# Substitutions in a minibinder against a YbaB/EbfC family protein

The target was a YbaB/EbfC family DNA-binding protein from Streptosporangiaceae.

Target sequence: MAYQRLTAGADMPTPPSPDDDVERLEQVLIQGRRMMERLQEARAGIRDLTGNAESADGLVKAVSNGQGDIVELRFDPRVMRLDPAALGGQVTRVLQAAQDDAARQARTIVDDALADTANLPEPLDERFIRDRVDQVARNLL

Starting binder sequence: SDEEFEEIAEWKQRVAEEKGELEALKAVVERLKREEDPRVAIFLFLLAPAVATRLLRRATGEEADELIDLVEEAYEALKRAR

The two are predicted to dock like this:
């Protein structure tokens, strides 16, 4: 068994036993709880975030929520002095910038949550399979 | 049991290839809800976050909510298998 007892990650180094299975289940449940707490925090953070943008002259301001809906569009009265095509361009750019700002914040929240869950064992990695093969070989000896 | 783990992995991969990873995640969660063997339940649970993590990196807000809900369902099912 070239990879017998060599386990990477959170697996215990001791020989397998019924108590080892219980300990592994409890460790998976603890790590799964942490993952769920972080994902629930991410969901709440995305729900509550706002993306904000304004035009260079400050005359147009927009707010997007975490789902990308525009929830506020505000004009300084001086926008009425702009050519309609210029105003339309400003509004379009500011709306898109607010949505982009919300999307960047949402992506950061998700990336941070996923980084914290990187410690969960890979379910299909070679270590898991080799541990099973090792158990079968040991029972034959 | 080793044959069972390999059969589950192949089954999940086939569902993912035929119907997409979201449907594979749903199928894994539904199977986990019925599983009585704690070791198989752990295996099934570990499949769910791996798929969901990959999907979450590309998801929109509504898709992310659905993926998080599915991982929650898997975690609650694992707790009941204890």
């Amino acid at each position: 068994m070239a990879y017998q007892r060599l386990t990477a990650g959170a697996d215990m180094p001791t020989p397998p036993s019924p108590d080892d299975d219980v300990e592994r289940l409890e460790q998976v449940l603890i790590q799964g709880r942490r993952m769920m707490e972080r994902l629930q925090e991410a969901r709440a953070g995305i729900r509550d975030l706002t993306g904000n943008a304004e035009s260079a002259d400050g005359l147009v301001k927009a707010v997007s929520n975490g789902q990308g809906d525009i929830v506020e569009l505000r004009f300084d009265p001086r926008v009425m002095r702009l050519d309609p095509a210029a105003l339309g361009g400003q509004v379009t750019r500011v709306l898109q910038a607010a949505q982009d700002d919300a999307a960047r914040q949402a992506r950061t929240i998700v990336d941070d949550a996923l980084a914290d869950t990187a410690n969960l064992p890979e379910p299909l990695d070679e270590r898991f399979i080799r541990d099973r093969v090792d158990q079968v070989a040991r029972n034959l000896l | 049991s080793d044959e069972e783990f390999e059969e589950i992995a192949e089954w999940k991969q086939r569902v993912a290839e035929e119907k997409g990873e979201l449907e594979a995640l749903k199928a894994v969660v539904e199977r986990l809800k019925r599983e009585e063997d704690p070791r198989v339940a752990i295996f099934l649970f570990l499949l769910a976050p791996a798929v969901a993590t990959r999907l979450l990196r590309r998801a929109t807000g509504e898709e992310a909510d659905e993926l998080i809900d599915l991982v929650e369902e898997a975690y609650e099912a694992l707790k009941r298998a204890r």

All structures and changes in binding described here were predicted by computation, and none was checked by measurement.

1. Pro38Ile, in helix 3 of the binder, raised predicted affinity over the starting design. The proline had made no lasting contact with the target, whereas the isoleucine lay against target Asp21 and Leu25, and neighbouring binder Arg39 also came to touch Asp21. A branched hydrocarbon side chain probably covered the nonpolar surface of Leu25 better than the compact proline ring could. The substitution was carried forward.

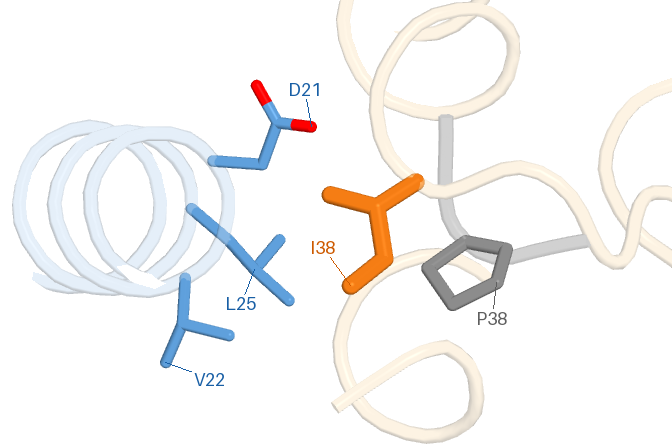
Pro38Ile near target Asp21, Val22 and Leu25, with the old side chain in gray, the new one in orange and target residues in blue. Each close-up shows one of several predicted models, with close polar atoms joined by dashes; a bond that most other predictions lack is treated as absent in the text.

2. Asp2Asn, in helix 1, scored level with the best design so far. Neither the acid nor its neutral amide engaged the target steadily, which suggested that this charge mattered little. Elsewhere, binder Asp65 exchanged its packing against target Arg43 for a backbone hydrogen bond. Asp2 was retained.

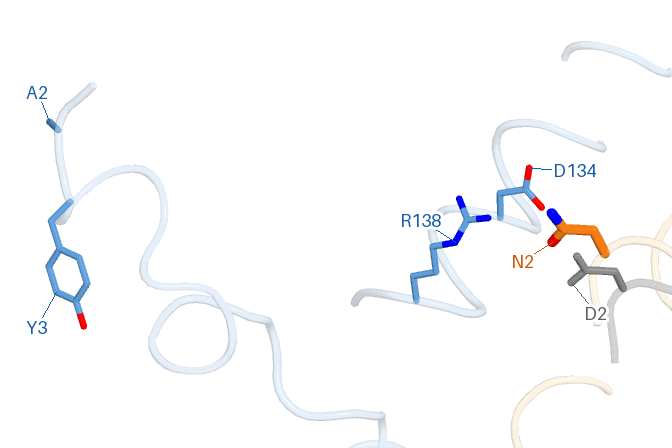
Asp2Asn, shown with target Ala2, Tyr3, Asp134 and Arg138.

3. Tyr75Gln, in helix 4, was predicted to be severely damaging. The tyrosine had rested on target Leu29, Gly32, Arg33 and Met36 and formed a hydrogen bond to the backbone of Leu29. The variant could not be placed reliably on the target, so its contacts were unknown. Glycine leaves a hollow in a helix surface that a flat aromatic ring can cover, and the narrower, more polar glutamine probably could not fill that role. Tyr75 stayed.

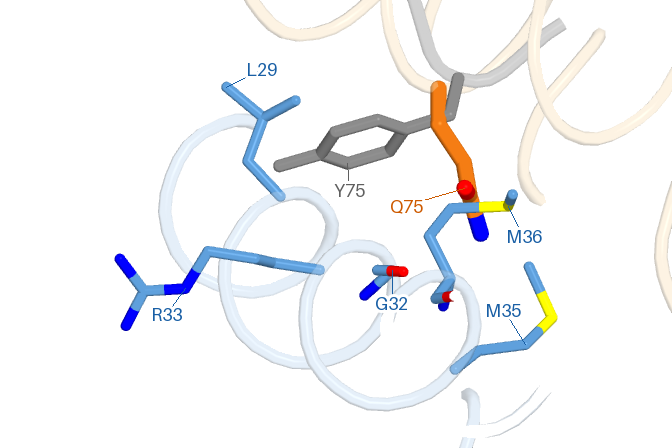
Tyr75Gln, with the variant laid onto the earlier design's pose beside target Leu29, Gly32, Arg33 and Met36.

4. Glu10Lys left predicted affinity essentially unchanged and was not adopted. This helix 1 position had no stable partner on the target with either charge. In helix 4, binder Asp65 again traded packing on target Arg43 for a backbone hydrogen bond, and binder Glu72 lost its salt bridge to that arginine, at no evident net cost.

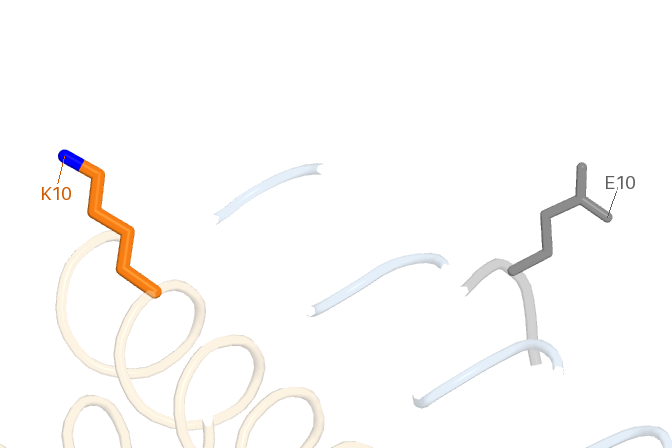
Glu10Lys, with the old binder laid onto the new pose and no target residue near enough to draw.

5. With Ala81Gln, near the end of helix 4, predicted affinity fell sharply. The alanine had only grazed target Leu25, and the variant yielded no dependable binding arrangement. A long polar side chain may have been awkward beside that hydrophobic residue, but so slight an original contact did not explain so large a fall. The alanine was kept.

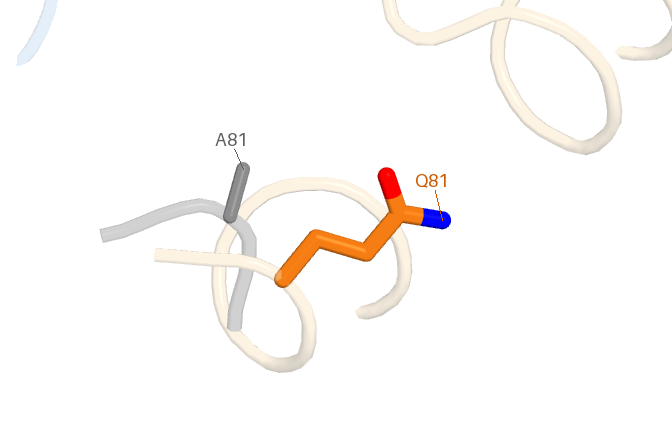
Ala81Gln, with no target residue close enough to be shown.

6. Glu21Pro, in helix 2, was predicted to be tolerated, with no gain. Neither residue held a contact with the target. Proline lacks a backbone amide hydrogen and often disrupts helices, yet any local strain here did not register in predicted binding. The best design so far stayed as it was.

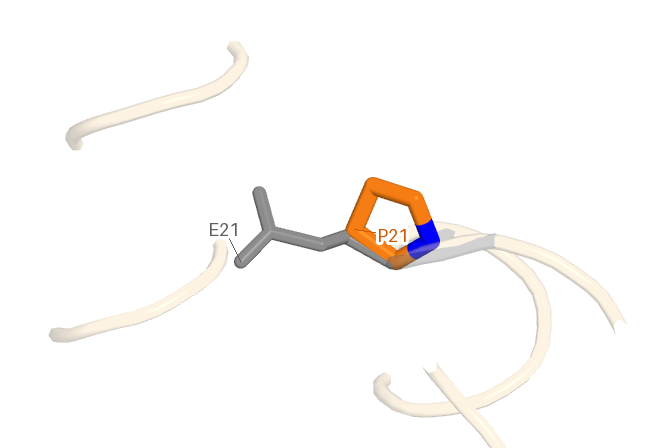
Glu21Pro, with the old binder superimposed on the new pose and no target residue within drawing range.

7. The Pro49His variant was predicted to bind better than the best design so far. From helix 3, histidine touched the same target residues as proline had, Met35 and Leu120. The differences lay farther along the binder, where Leu56, Arg57 and Ala59 gained backbone hydrogen bonds to target Arg107. Meanwhile, binder Thr53 left target Leu114, and binder Asp65 lost its salt bridge to target Arg43. Removing a proline from within the helix may have let its far end settle against Arg107, although no variant separated that effect from a contribution of the histidine ring. His49 was carried forward with Ile38.

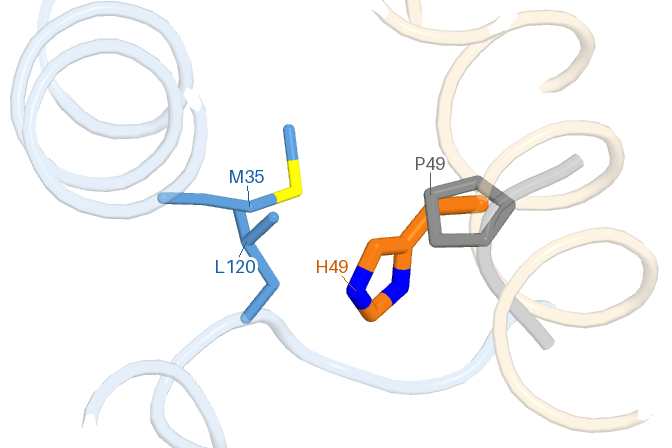
Pro49His beside target Met35 and Leu120.

8. Asp65Val, in helix 4, was predicted to be advantageous. In the best design so far, the aspartate had leaned on target Arg43 and formed a salt bridge with target Arg47. Valine gave up that bridge, kept the Arg43 contact and reached target Ile46 and Gln67. Elsewhere, binder Ile38 picked up target Val22, while binder Tyr75 lost touch with target Arg33. Exposed salt bridges often contribute little because water competes for both charges, so nonpolar packing against Ile46 and the aliphatic stem of Arg43 was plausibly worth more. Val65 joined the retained substitutions.

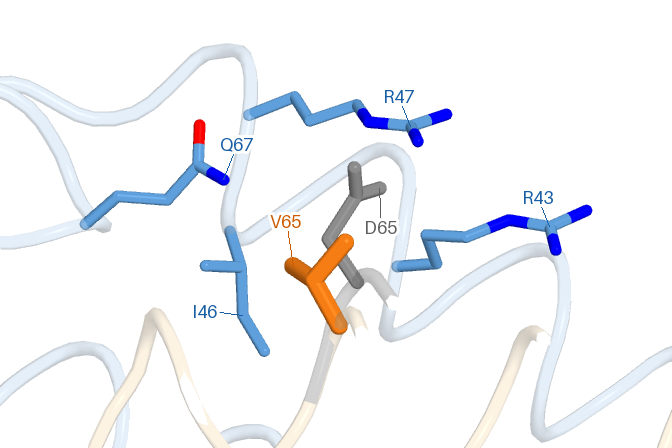
Asp65Val among target Arg43, Ile46, Arg47 and Gln67.

9. Glu6Ala, in helix 1, was expected neither to help nor to hurt. The glutamate had lain against target Arg132, while the alanine merely brushed target Val136. Losing both the charge and most of the side chain without penalty suggested that the Arg132 contact contributed little. The substitution was set aside.

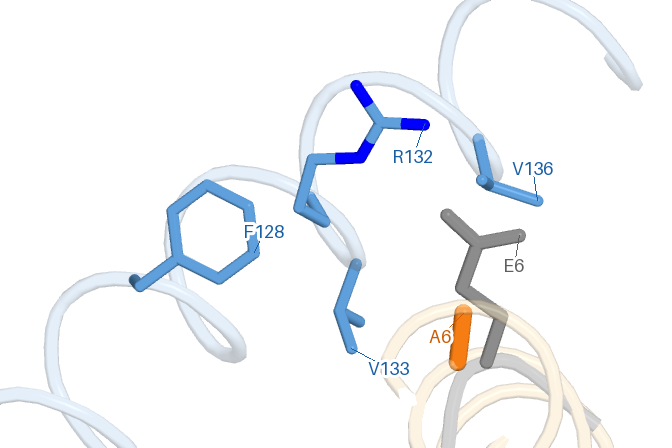
Glu6Ala, shown with target Phe128, Arg132, Val133 and Val136.

10. Ala81Ile scored about the same as the best design so far and was not kept. Like alanine, isoleucine made only glancing contact with target Leu25, and binder Tyr75 regained its contact with target Arg33. Because this larger residue was accommodated, bulk alone was an unlikely cause of the glutamine result. Polarity or side-chain shape remained possible explanations.

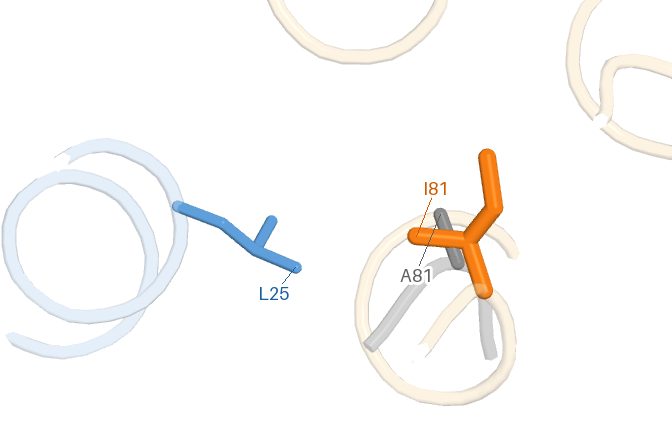
Ala81Ile next to target Leu25.

11. Predicted affinity held steady with Glu6Met. The methionine settled against target Ile129, replacing the glutamate's contact with Arg132. Binder Phe43 gained a contact with target Leu124, but binder Ile38 and Phe45 parted from target Val22 and Met35, respectively. Hydrophobic packing appeared to have been redistributed with no net benefit, and Glu6 remained.

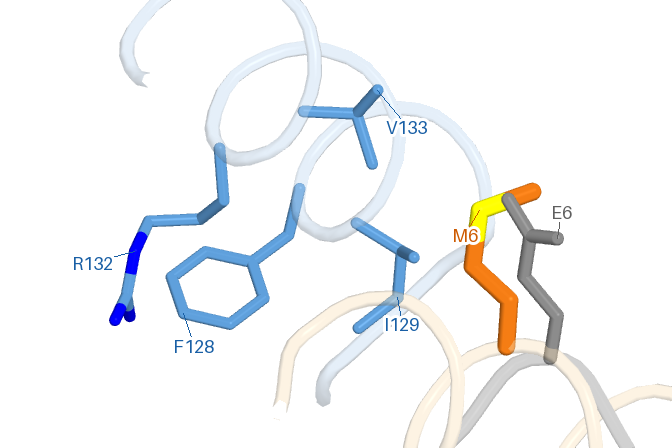
Glu6Met near target Phe128, Ile129, Arg132 and Val133.

12. Arg57Tyr, toward the end of helix 3, made no appreciable difference to predicted binding. The hydrogen bond to target Arg107 survived, as was reasonable for an interaction made through the backbone. The ring added packing against target Leu114, while binder Ile38 lost target Val22. These changes may have been minor or may have cancelled, and the arginine was retained.

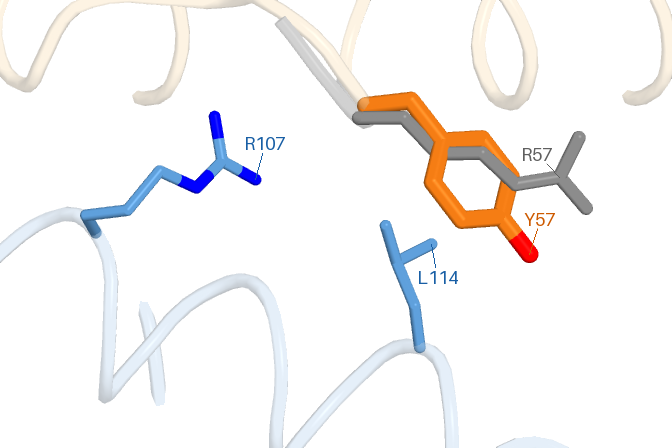
Arg57Tyr alongside target Arg107 and Leu114.

13. The Glu6Tyr variant scored on a par with the best design so far and was not taken further. Tyrosine gave up the contact with target Arg132 and found no persistent replacement. With acidic, small, flexible nonpolar and aromatic residues all faring alike, binder position 6 appeared peripheral to the interface.

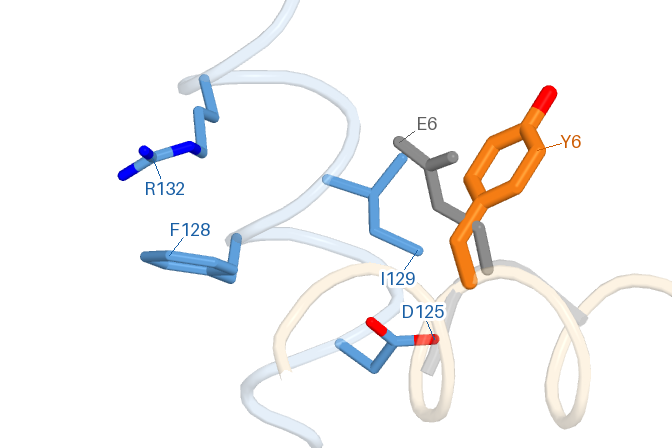
Glu6Tyr, shown with target Asp125, Phe128, Ile129 and Arg132.

14. Glu72Gln, in helix 4, was predicted to be neutral. Glutamine preserved the packing against target Met36 and the hydrogen bond to target Gln40, but could not form the salt bridge to target Arg43. Binder Asp69 gained packing against Arg43 and binder Tyr75 against target Arg33, while binder Val65 lost target Gln67. The charge at position 72 therefore seemed dispensable when a similarly shaped polar residue kept the other interactions. Glu72 stayed in place.

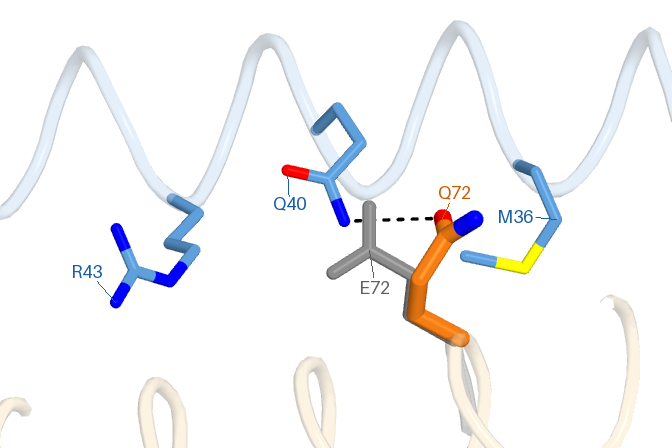
Glu72Gln beside target Met36, Gln40 and Arg43.

15. Ala81Pro was predicted to bind about as well as the best design so far. Proline made no sustained target contact, and adjacent binder Arg82 lost both its packing and its salt bridge with target Glu26. So close to the chain end, proline probably had little helix left to disturb. Its tolerance also argued against helix destabilization as the reason for the glutamine result. Ala81 was again retained.

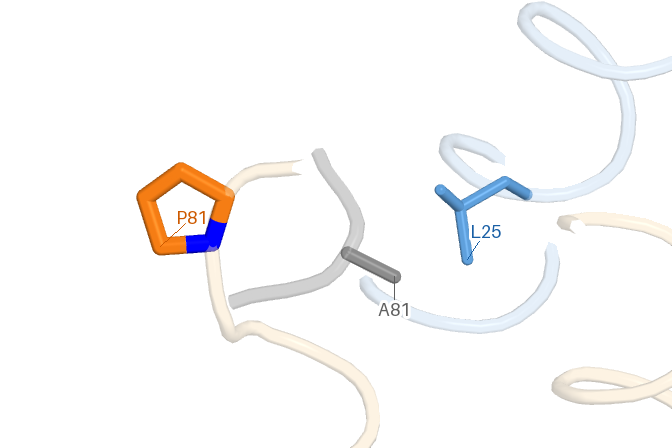
Ala81Pro, shown with target Leu25.

16. Leu56Phe, in helix 3, scored far below the best design so far. Phenylalanine kept the leucine's partners, packing against target Val110 and Leu114 and making the backbone hydrogen bond to target Arg107. However, the binder shifted on the target, and its Ile38, Phe45 and Val65 lost contact with target Val22, Met35 and Gln67, respectively. The larger, rigid ring probably fitted only by displacing the binder, so a seemingly conservative hydrophobic exchange disturbed distant parts of the interface. Leu56 was kept.

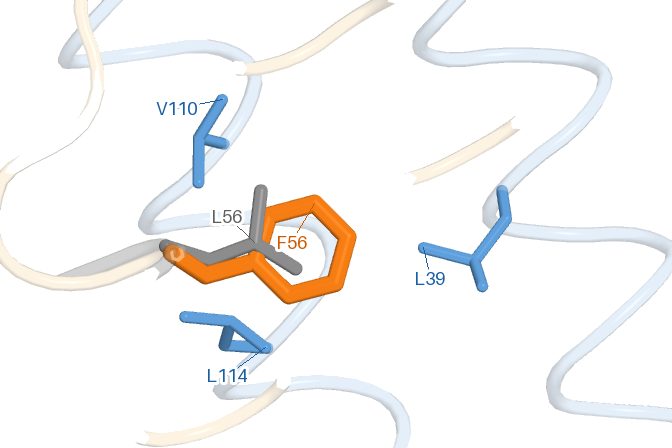
Leu56Phe among target Leu39, Val110 and Leu114.

17. Leu78Asp, in helix 4, was expected to hurt binding. Leucine had nestled against target Leu25 and Leu29, whereas aspartate scarcely reached Leu29. The binder moved, and its Ile38 came away from target Asp21, Val22 and Leu25. New contacts from binder Ala27, Ile42 and Phe43 to target Leu140, Leu29 and Arg132, respectively, did not compensate. A short, charged side chain is costly to remove from water and was probably a poor match for this leucine patch. The substitution was discarded.

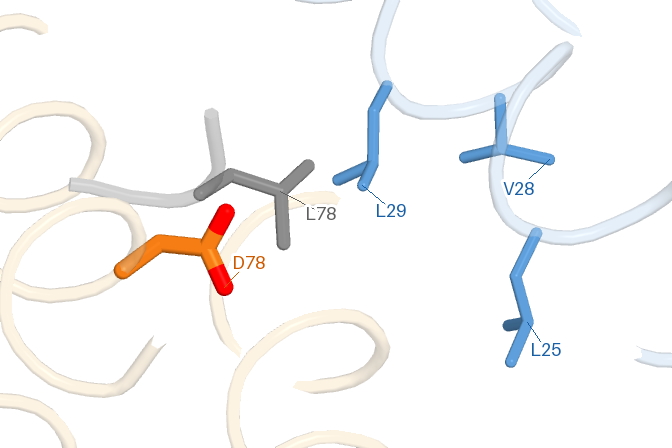
Leu78Asp near target Leu25, Val28 and Leu29.

The best design overall carried Pro38Ile + Pro49His + Asp65Val. It was predicted to bind far better than the starting design, and its interface was modelled with confidence.

Final binder sequence: SDEEFEEIAEWKQRVAEEKGELEALKAVVERLKREEDIRVAIFLFLLAHAVATRLLRRATGEEAVELIDLVEEAYEALKRAR

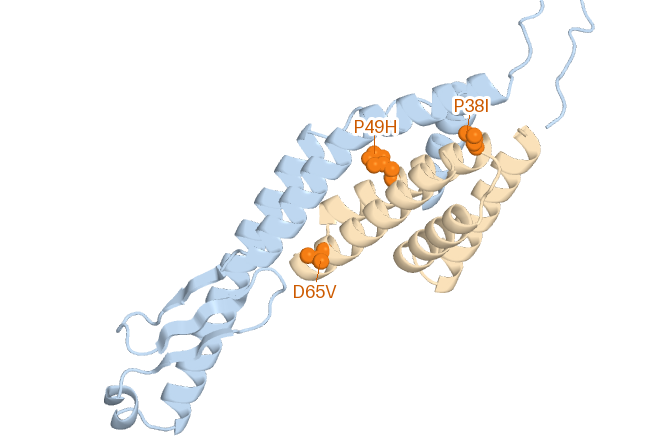
The whole final complex, with the target in pale blue, the binder in pale orange and the side chains from Pro38Ile + Pro49His + Asp65Val as orange spheres.

Taken together, the predictions favored a largely hydrophobic binding face built from binder helices 3 and 4. On helix 3, they favored a branched nonpolar residue at position 38 against target Val22 and Leu25, and histidine over proline at 49 beside target Met35 and Leu120. Leucine suited position 56 against target Val110 and Leu114, with the nearby binder backbone hydrogen-bonded to target Arg107. On helix 4, they favored valine over aspartate at 65 near target Ile46, tyrosine at 75 across target Leu29, Gly32 and Met36, and leucine at 78 against target Leu25 and Leu29. Either glutamate or glutamine served at binder position 72 as a partner for target Gln40.

The changes to avoid, by the same predictions, were glutamine in place of the ring at binder position 75, aspartate at 78, the bulkier phenylalanine at 56 and, for less clear reasons, glutamine at 81. The substitutions tried at binder positions 2, 6, 10, 21 and 57 made little difference. Well-fitted nonpolar packing appeared to matter more to predicted affinity than keeping any of the salt bridges that these variants removed.